Our target is a Nudix hydrolase domain-containing protein from the Parcubacteria group.

Here is its sequence: MVERKNCKRIVVIAAITPEKEIILEKIFRVPFKDYIIELPAGLMDIEGESEESAAKRELLEETGYAIDEMLFLDAGPFNTGLLKDELAIYLGLNARKIKEPELESSEDLTVIKVPLKNLLNFLATSRLKHDIKIPAVLAHLAARGLFI

And here is the starting nanobody, numbered sequentially rather than by an antibody scheme: QVQLVESGGGLVQAGGSLRLSCAVSGRIFRILQMGWFRQAPGKEREFVATIWWSDGSTLYADSVKGRFTISRDTAKNMVFLQMNSLKIEDTALYYCAVAAIIEGDSDSRRVLASYWGQGTQVTVSS

Folding the sequences together gives this model.
């Protein structure tokens, strides 16, 4: 049966506002001793939950944003030398903030919004490192349908 | 399947105008964005203009700003490119493109897909 998701599956969300901004996170990562720019993400740790439902839930909890539409972009492993875990990347459209984030006390995370047209320049000129999935999302948008 | 049909290309003198049209047909759940690209002989395809379907917001390549205008007719699923003050450098094969949500073959998973037309030739003479 291939319809059920592995509980070690990670959902990653590229959420886009009506103003064509992508929602990113500035999050403190202990191994790097610094903040990293990342996409919202979380584990699929609820039995029976679909990837779409998990993506909406994680985005809302981490950022306070709700999404009208989730579109599948890609899925696969991300650390094949070390982990069997896989992730799925979703594009969320018409993201809007409906509440404040529900962060755990151990989380140091700030939501930032970046216009899509400025995203590559923002990443290139930022002092902070960024998760490589962010430019990968832009490549998927270019290849699969959103023209920037 | 999804088909895009461009029209309105042709031969025009420098300084003149042309209006390109593109109609989209086929199984589409929703159009997100349409746009125009062009390719001159021996050159890479380049972006010209795009328009978001929901709110009509636009983006233009620097080389065409102020001269070209993209517009849409949401009722007819059409996009247009009004090209004014044409230059010899605008000579190219112009492609229409759509970014759309379609339903996949299995279990109604919705995915982002893009489709391209065959192109319409614009030739600007001196």
């Amino acid at each position: 049966m291939v319809e059920r998701k592995n509980c070690k599956r990670i959902v990653v969300i590229a959420a886009i506002t009506p103003e064509k901004e992508i929602i990113l996170e500035k999050i403190f990562r202990v191994p790097f001793k610094d903040y990293i720019i990342e996409l919202p993400a979380g584990l699929m740790d609820i039995e029976g939950e679909s990837e779409e439902s998990a993506a909406k839930r994680e985005l809302l909890e981490e950022t306070g944003y709700a999404i009208d539409e989730m579109l599948f972009l890609d899925a696969g492993p991300f650390n094949t030398g070390l982990l069997k875990d896989e992730l799925a990347i979703y594009l969320g459209l018409n993201a809007r903030k409906i509440k404040e984030p529900e962060l755990e006390s151990s989380e140091d995370l700030t939501v930032i919004k970046v216009p899509l047209k400025n995203l590559l320049n923002f990443l290139a000129t930022s002092r902070l490192k960024h998760d490589i999935k962010i430019p990968a999302v832009l490549a998927h948008l270019a290849a699969r349908g959103l023209f920037i | 399947q999804v088909q895009l049909v461009e029209s309105g290309g042709g031969l025009v003198q420098a300084g003149g105008s042309l209006r390109l049209s593109c109609a989209v047909s086929g199984r589409i759940f929703r159009i997100l964005q349409m746009g125009w690209f062009r390719q001159a002989p021996g050159k890479e395809r380049e972006f010209v203009a795009t328009i978001w379907w929901s709110d009509g917001s636009t983006l233009y390549a620097d080389s065409v700003k102020g001269r070209f205008t993209i517009s849409r007719d949401t009722a007819k699923n059409m996009v247009f490119l009004q090209m004014n003050s044409l230059k010899i450098e605008d000579t190219a094969l112009y492609y229409c493109a759509v970014a759309a949500i379609i339903e996949g073959d299995s279990d109604s998973r919705r995915v982002l897909a893009s489709y391209w037309g065959q192109g319409t030739q614009v030739t600007v003479s001196s």

Every structure and outcome that follows is a computer prediction, untested at the bench.

We began with I101V/S114P, both in the binder's CDR3, and this variant was predicted to bind the target better than the start. The smaller valine still lay against the target's L71. Proline, which has no backbone NH, gave up serine's backbone hydrogen bond to the target's R144 and rested against that residue instead, while the binder's L112 picked up a hydrogen bond to it. The binder's Q33 also gained contact with target L146, and its A97 and A99 lost touch with target F147. We couldn't split the credit between the mutations, and both went into the template, our best design so far.

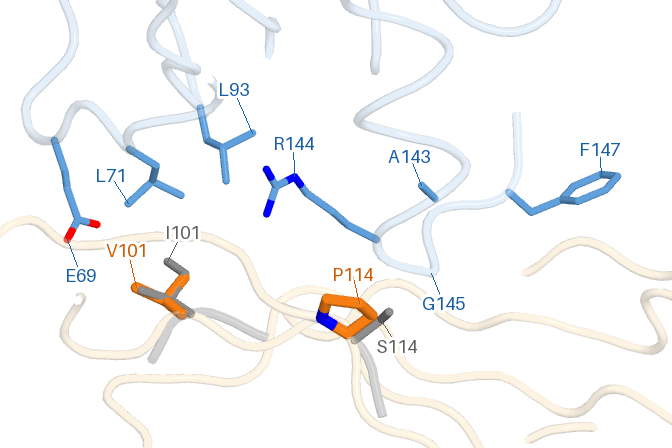
S114P and I101V near target L71 and R144, with old side chains in gray, new ones in orange and target residues in blue. Here and below, any dashes link polar atoms that lie close in one sampled model; the discussion ignores those that don't recur across predictions.

Next came D55T/P114S, and predicted affinity went down. Serine restored the backbone hydrogen bond to target R144, but over in CDR2, neutral threonine lost the salt bridge from D55 to target K20. The binder's L32 and L112 also came away from target L146. Those losses may have outweighed the recovered bond, and we kept the template.

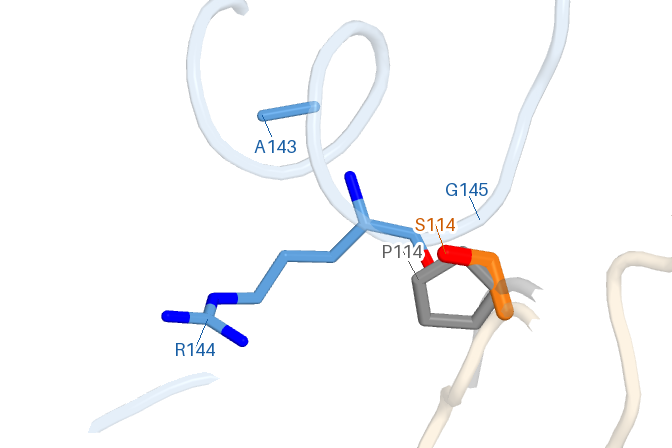
P114S beside target A143, R144 and G145.

What about Q33M, in CDR1? Honestly, in the prediction this mutant looked like a big step backward. Glutamine had sat against target L146, and with methionine the nanobody could no longer be placed reliably. The two are similar in size, so I suspect the polar amide mattered next to the backbone of that target loop.

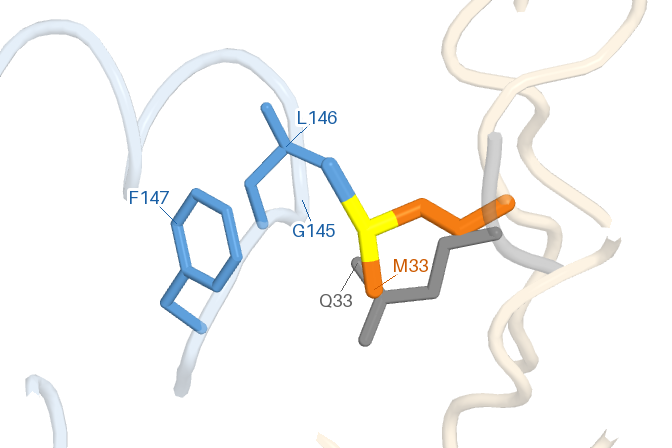
Q33M alongside target G145, L146 and F147.

The R110V variant, in CDR3, was predicted to bind far worse than the template. Arginine had done two jobs: its side chain formed a salt bridge with target E69, and its backbone hydrogen-bonded to that of F72, in a target strand. Valine gave no trustworthy complex to inspect, but a short, uncharged side chain could not have kept the salt bridge.

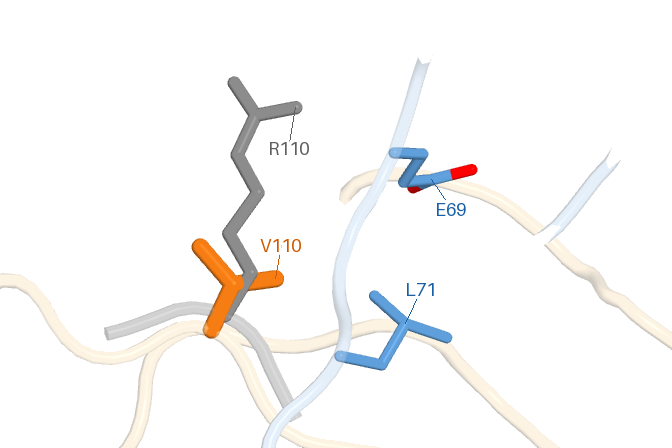
R110V with target E69 and L71.

Then we had L59M, in CDR2, and predicted affinity went up. Leucine had only grazed target F147, whereas methionine settled against both F147 and I148, at the very end of the target chain. Its longer, more flexible side chain apparently reached a hydrophobic surface that branched leucine fell short of. M59 joined the template.

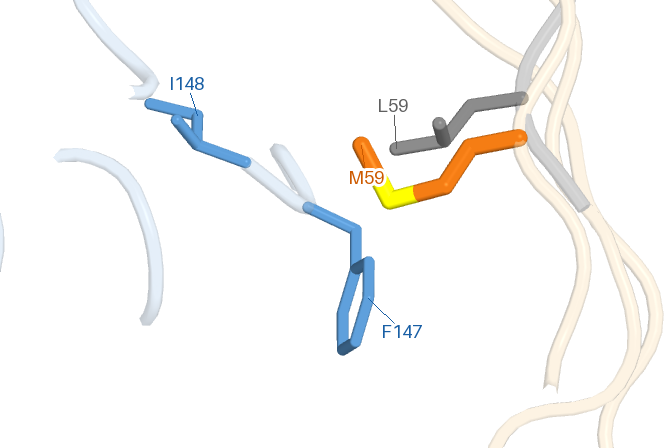
L59M next to target F147 and I148.

The CDR3 double mutant R109L/L112N looked, as modelled, like a long step backward. R109 had paired with E51, in a target helix, and leaned on target F72, though it also sat near the target's positive R9. L112 had touched target R144 and L146 and made a backbone hydrogen bond to R144. No convincing arrangement emerged for the variant. It removed a charge and a hydrophobic side chain at once, and either loss could have been responsible.

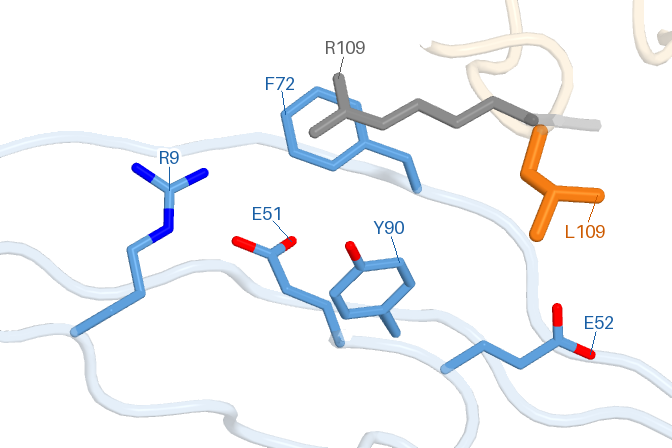
R109L among target R9, E51 and F72.

Back at binder position 110, the R110N variant was expected to bind much more weakly than the template. Asparagine kept the backbone hydrogen bond to target F72, and the binder's W52 even gained a contact with target I148, but the salt bridge to target E69 was gone. So a hydrophobic replacement and a polar one had both done badly, which suggested that arginine's charge and reach were what counted.

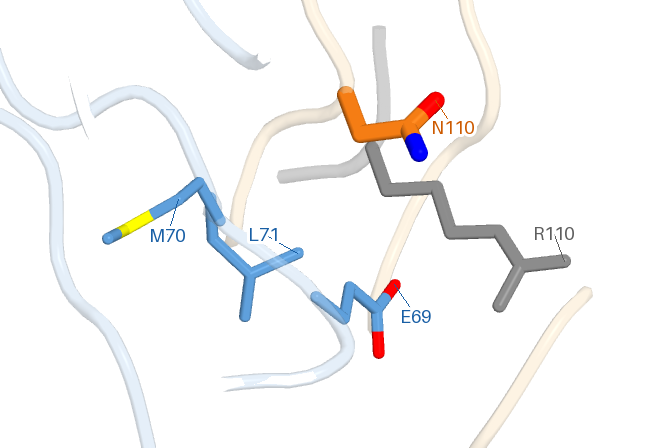
R110N near target E69, M70 and L71.

One residue earlier, with R109Y, predicted affinity dropped sharply. Tyrosine still lay on target F72 and removed the like-charge encounter with target R9, and the binder's L112 gained contact with target L71. But the salt bridge to target E51 disappeared. My reading is that packing could not make up for a positive charge here.

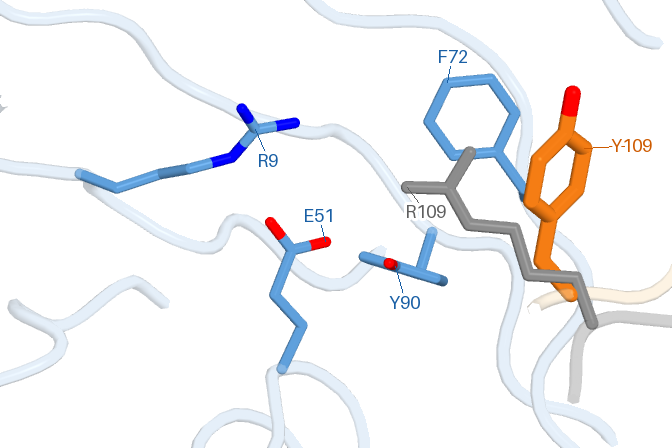
R109Y with target R9, E51, F72 and Y90.

Q33Y/M59L paired a CDR1 mutation with a return to leucine in CDR2, and frankly, the prediction looked like a major setback. In the template, Q33 touched target L146 and F147 and hydrogen-bonded to the F147 backbone, while M59 covered target F147 and I148. The variant had no dependable binding mode. It undid an earlier gain, so we couldn't blame tyrosine alone, although its ring may have been too bulky for glutamine's place.

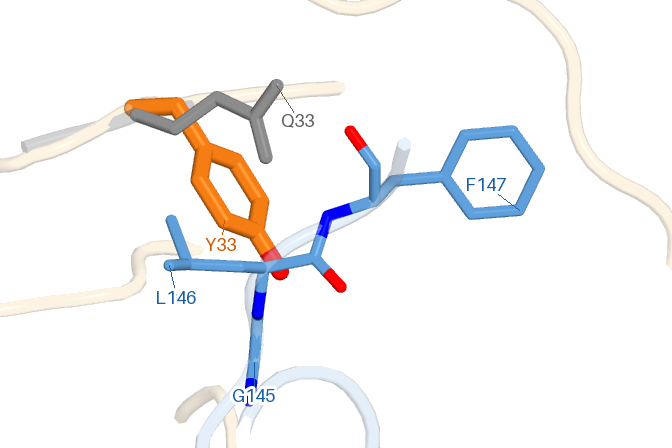
Q33Y laid onto the template's pose, beside target G145, L146 and F147.

The R30K/W52Y variant was predicted to bind the target far worse. In CDR1, R30 had made a salt bridge with target E69, and in CDR2, W52 had lain against target K20 and L146. Both swaps were chemically conservative, yet the nanobody's position became uncertain. Lysine's shorter reach or tyrosine's smaller ring might explain that, but we couldn't separate them.

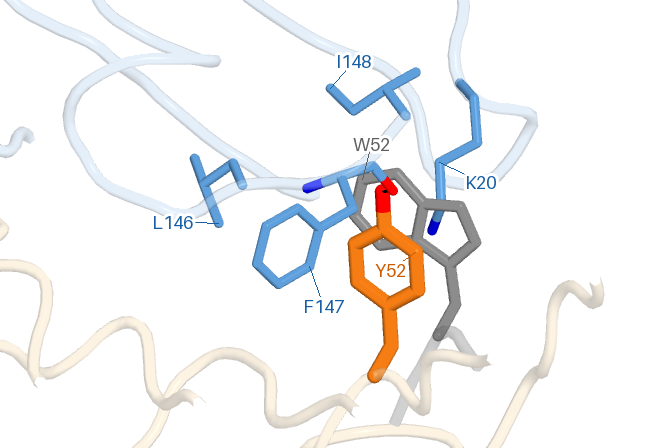
W52Y near target K20, L146, F147 and I148.

With P114F, in CDR3, computed affinity fell steeply. Proline had fitted against R144, at the end of a target helix, and phenylalanine left us without a credible complex. Perhaps the large ring had no room there, or perhaps the binder loop lost useful stiffness.

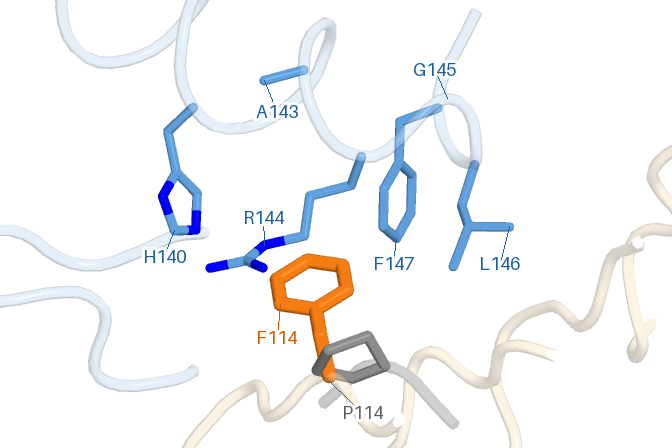
P114F beside target H140, A143 and R144.

And L32F/A113F? Honestly, this mutant looked like a large step backward in the calculation. L32, in CDR1, had nestled against target L93 and L146, while A113, in CDR3, had hardly reached target R144. With phenylalanine at both positions, no placement was reliable. Crowding was a plausible cause, though we had no new contacts to confirm it.

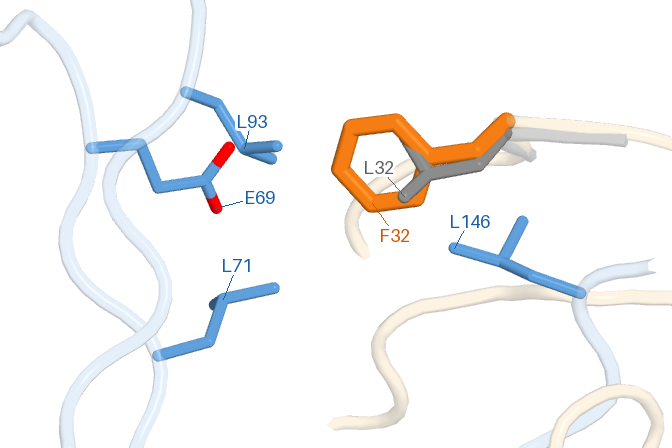
L32F laid onto the template's pose, with target L71, L93 and L146.

The R109K/L112I variant, in CDR3, was predicted to bind better than the template. Lysine kept the salt bridge to target E51 and the contact with target F72, and it no longer sat close to target R9. Isoleucine held on to target R144, backbone hydrogen bond included, and traded target L146 for L71. The binder's W52 also reached target I148. Less repulsion, better packing or both may have helped, and the pair entered the template together.

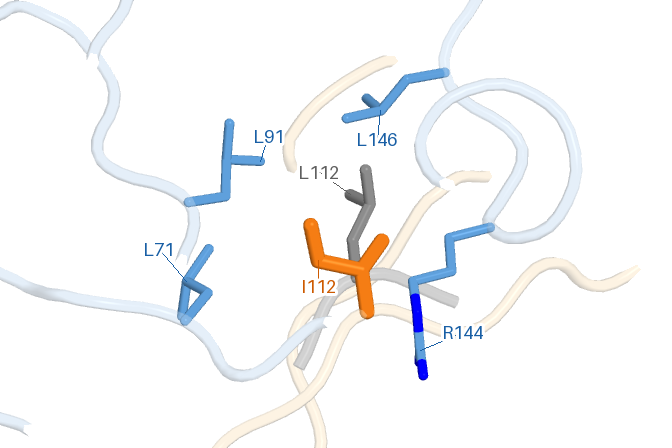
L112I among target L71, L91, R144 and L146.

For R30Y/T50L, predicted affinity went down. In CDR1, tyrosine touched target E69 and hydrogen-bonded to it, where arginine had made a salt bridge. In CDR2, leucine met target F147, as threonine had. The lost charge pairing was the more visible change, but the extra bulk at binder position 50 could also have cost something.

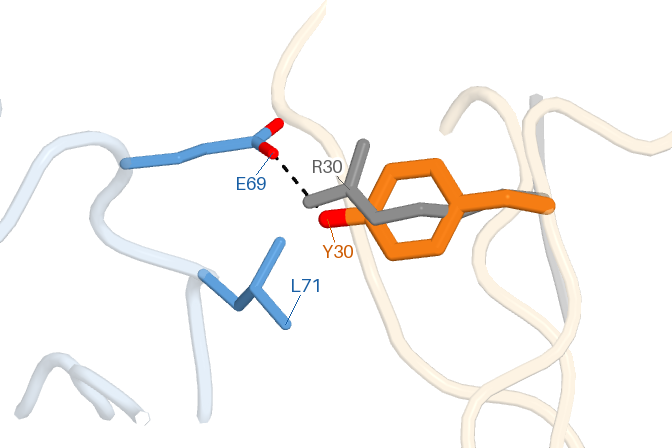
R30Y next to target E69 and L71.

The same tyrosine appeared in R30Y/W52A, and as modelled, this mutant looked like a serious step back from the template. Besides giving up R30's salt bridge to target E69, it removed the tryptophan ring that had spanned target K20, L146 and I148, and no clear binding mode remained. Since R30Y had done less harm alongside T50L, the missing ring was the likelier reason for so large a drop.

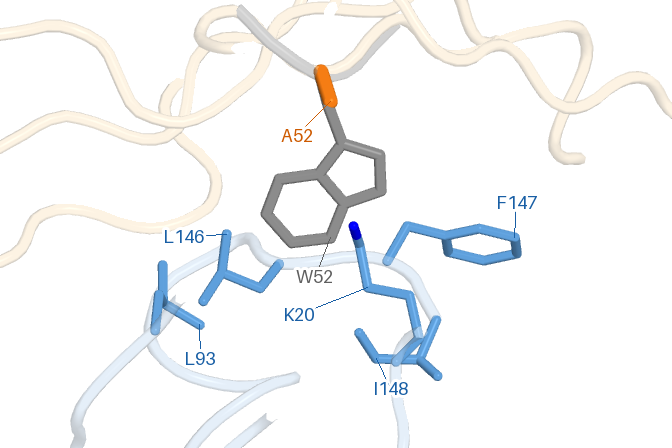
W52A laid onto the template's pose, near target K20, L146 and I148.

The L32I variant, in CDR1, was expected to bind the target better. Isoleucine touched target L93 and L146 just as leucine had, so the contacts alone didn't explain the gain. Moving the branch closer to the backbone may have given a snugger fit. I32 was carried into the template.

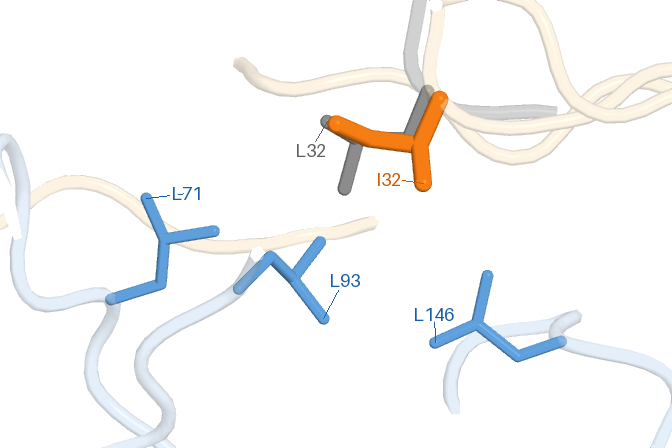
L32I with target L71, L93 and L146.

That left I101V/S114P, L59M, R109K/L112I and L32I combined in the best design overall, which had a confidently modelled interface and was predicted to bind far better than the start.

Here is its sequence: QVQLVESGGGLVQAGGSLRLSCAVSGRIFRIIQMGWFRQAPGKEREFVATIWWSDGSTMYADSVKGRFTISRDTAKNMVFLQMNSLKIEDTALYYCAVAAVIEGDSDSKRVIAPYWGQGTQVTVSS

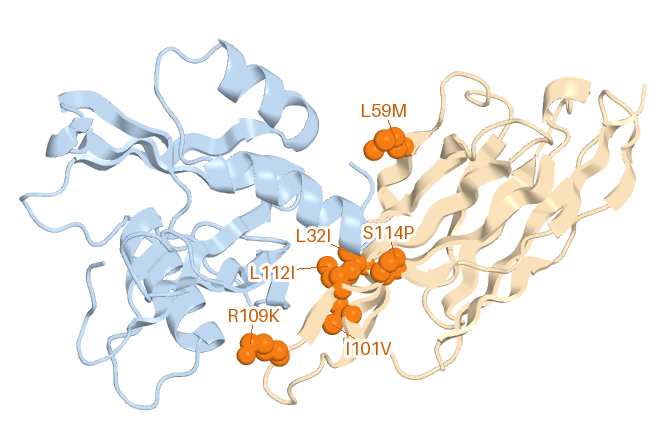
The whole final complex, with the target in pale blue, the binder in pale orange and the side chains that differ from the start as orange spheres.

So what did this target want from a binder? The predictions favored close cover over its hydrophobic tail, L146, F147 and I148. On the binder, that meant a branched aliphatic side chain at 32, a broad tryptophan ring at 52 and a long, flexible methionine at 59. The binder's F37, F47 and T50 also gathered around target F147, and its Q33 supplied a hydrogen bond to that residue's backbone. In CDR3, modestly sized nonpolar residues, V101, V111, I112 and P114, together covered target L71, F72 and R144, backed by backbone hydrogen bonds from binder positions 110 and 112.

Around that packing, the predictions favored complementary charges: the binder's R30 and R110 for target E69, its D55 for target K20, and a positive residue at 109 for target E51, with lysine staying clear of target R9. They argued against neutralizing those charges, replacing the binder's Q33, shrinking its W52, or putting large rings at 32, 113 or 114, though several of those warnings came only from paired mutations. The variants that gained kept every salt bridge and made small changes in shape.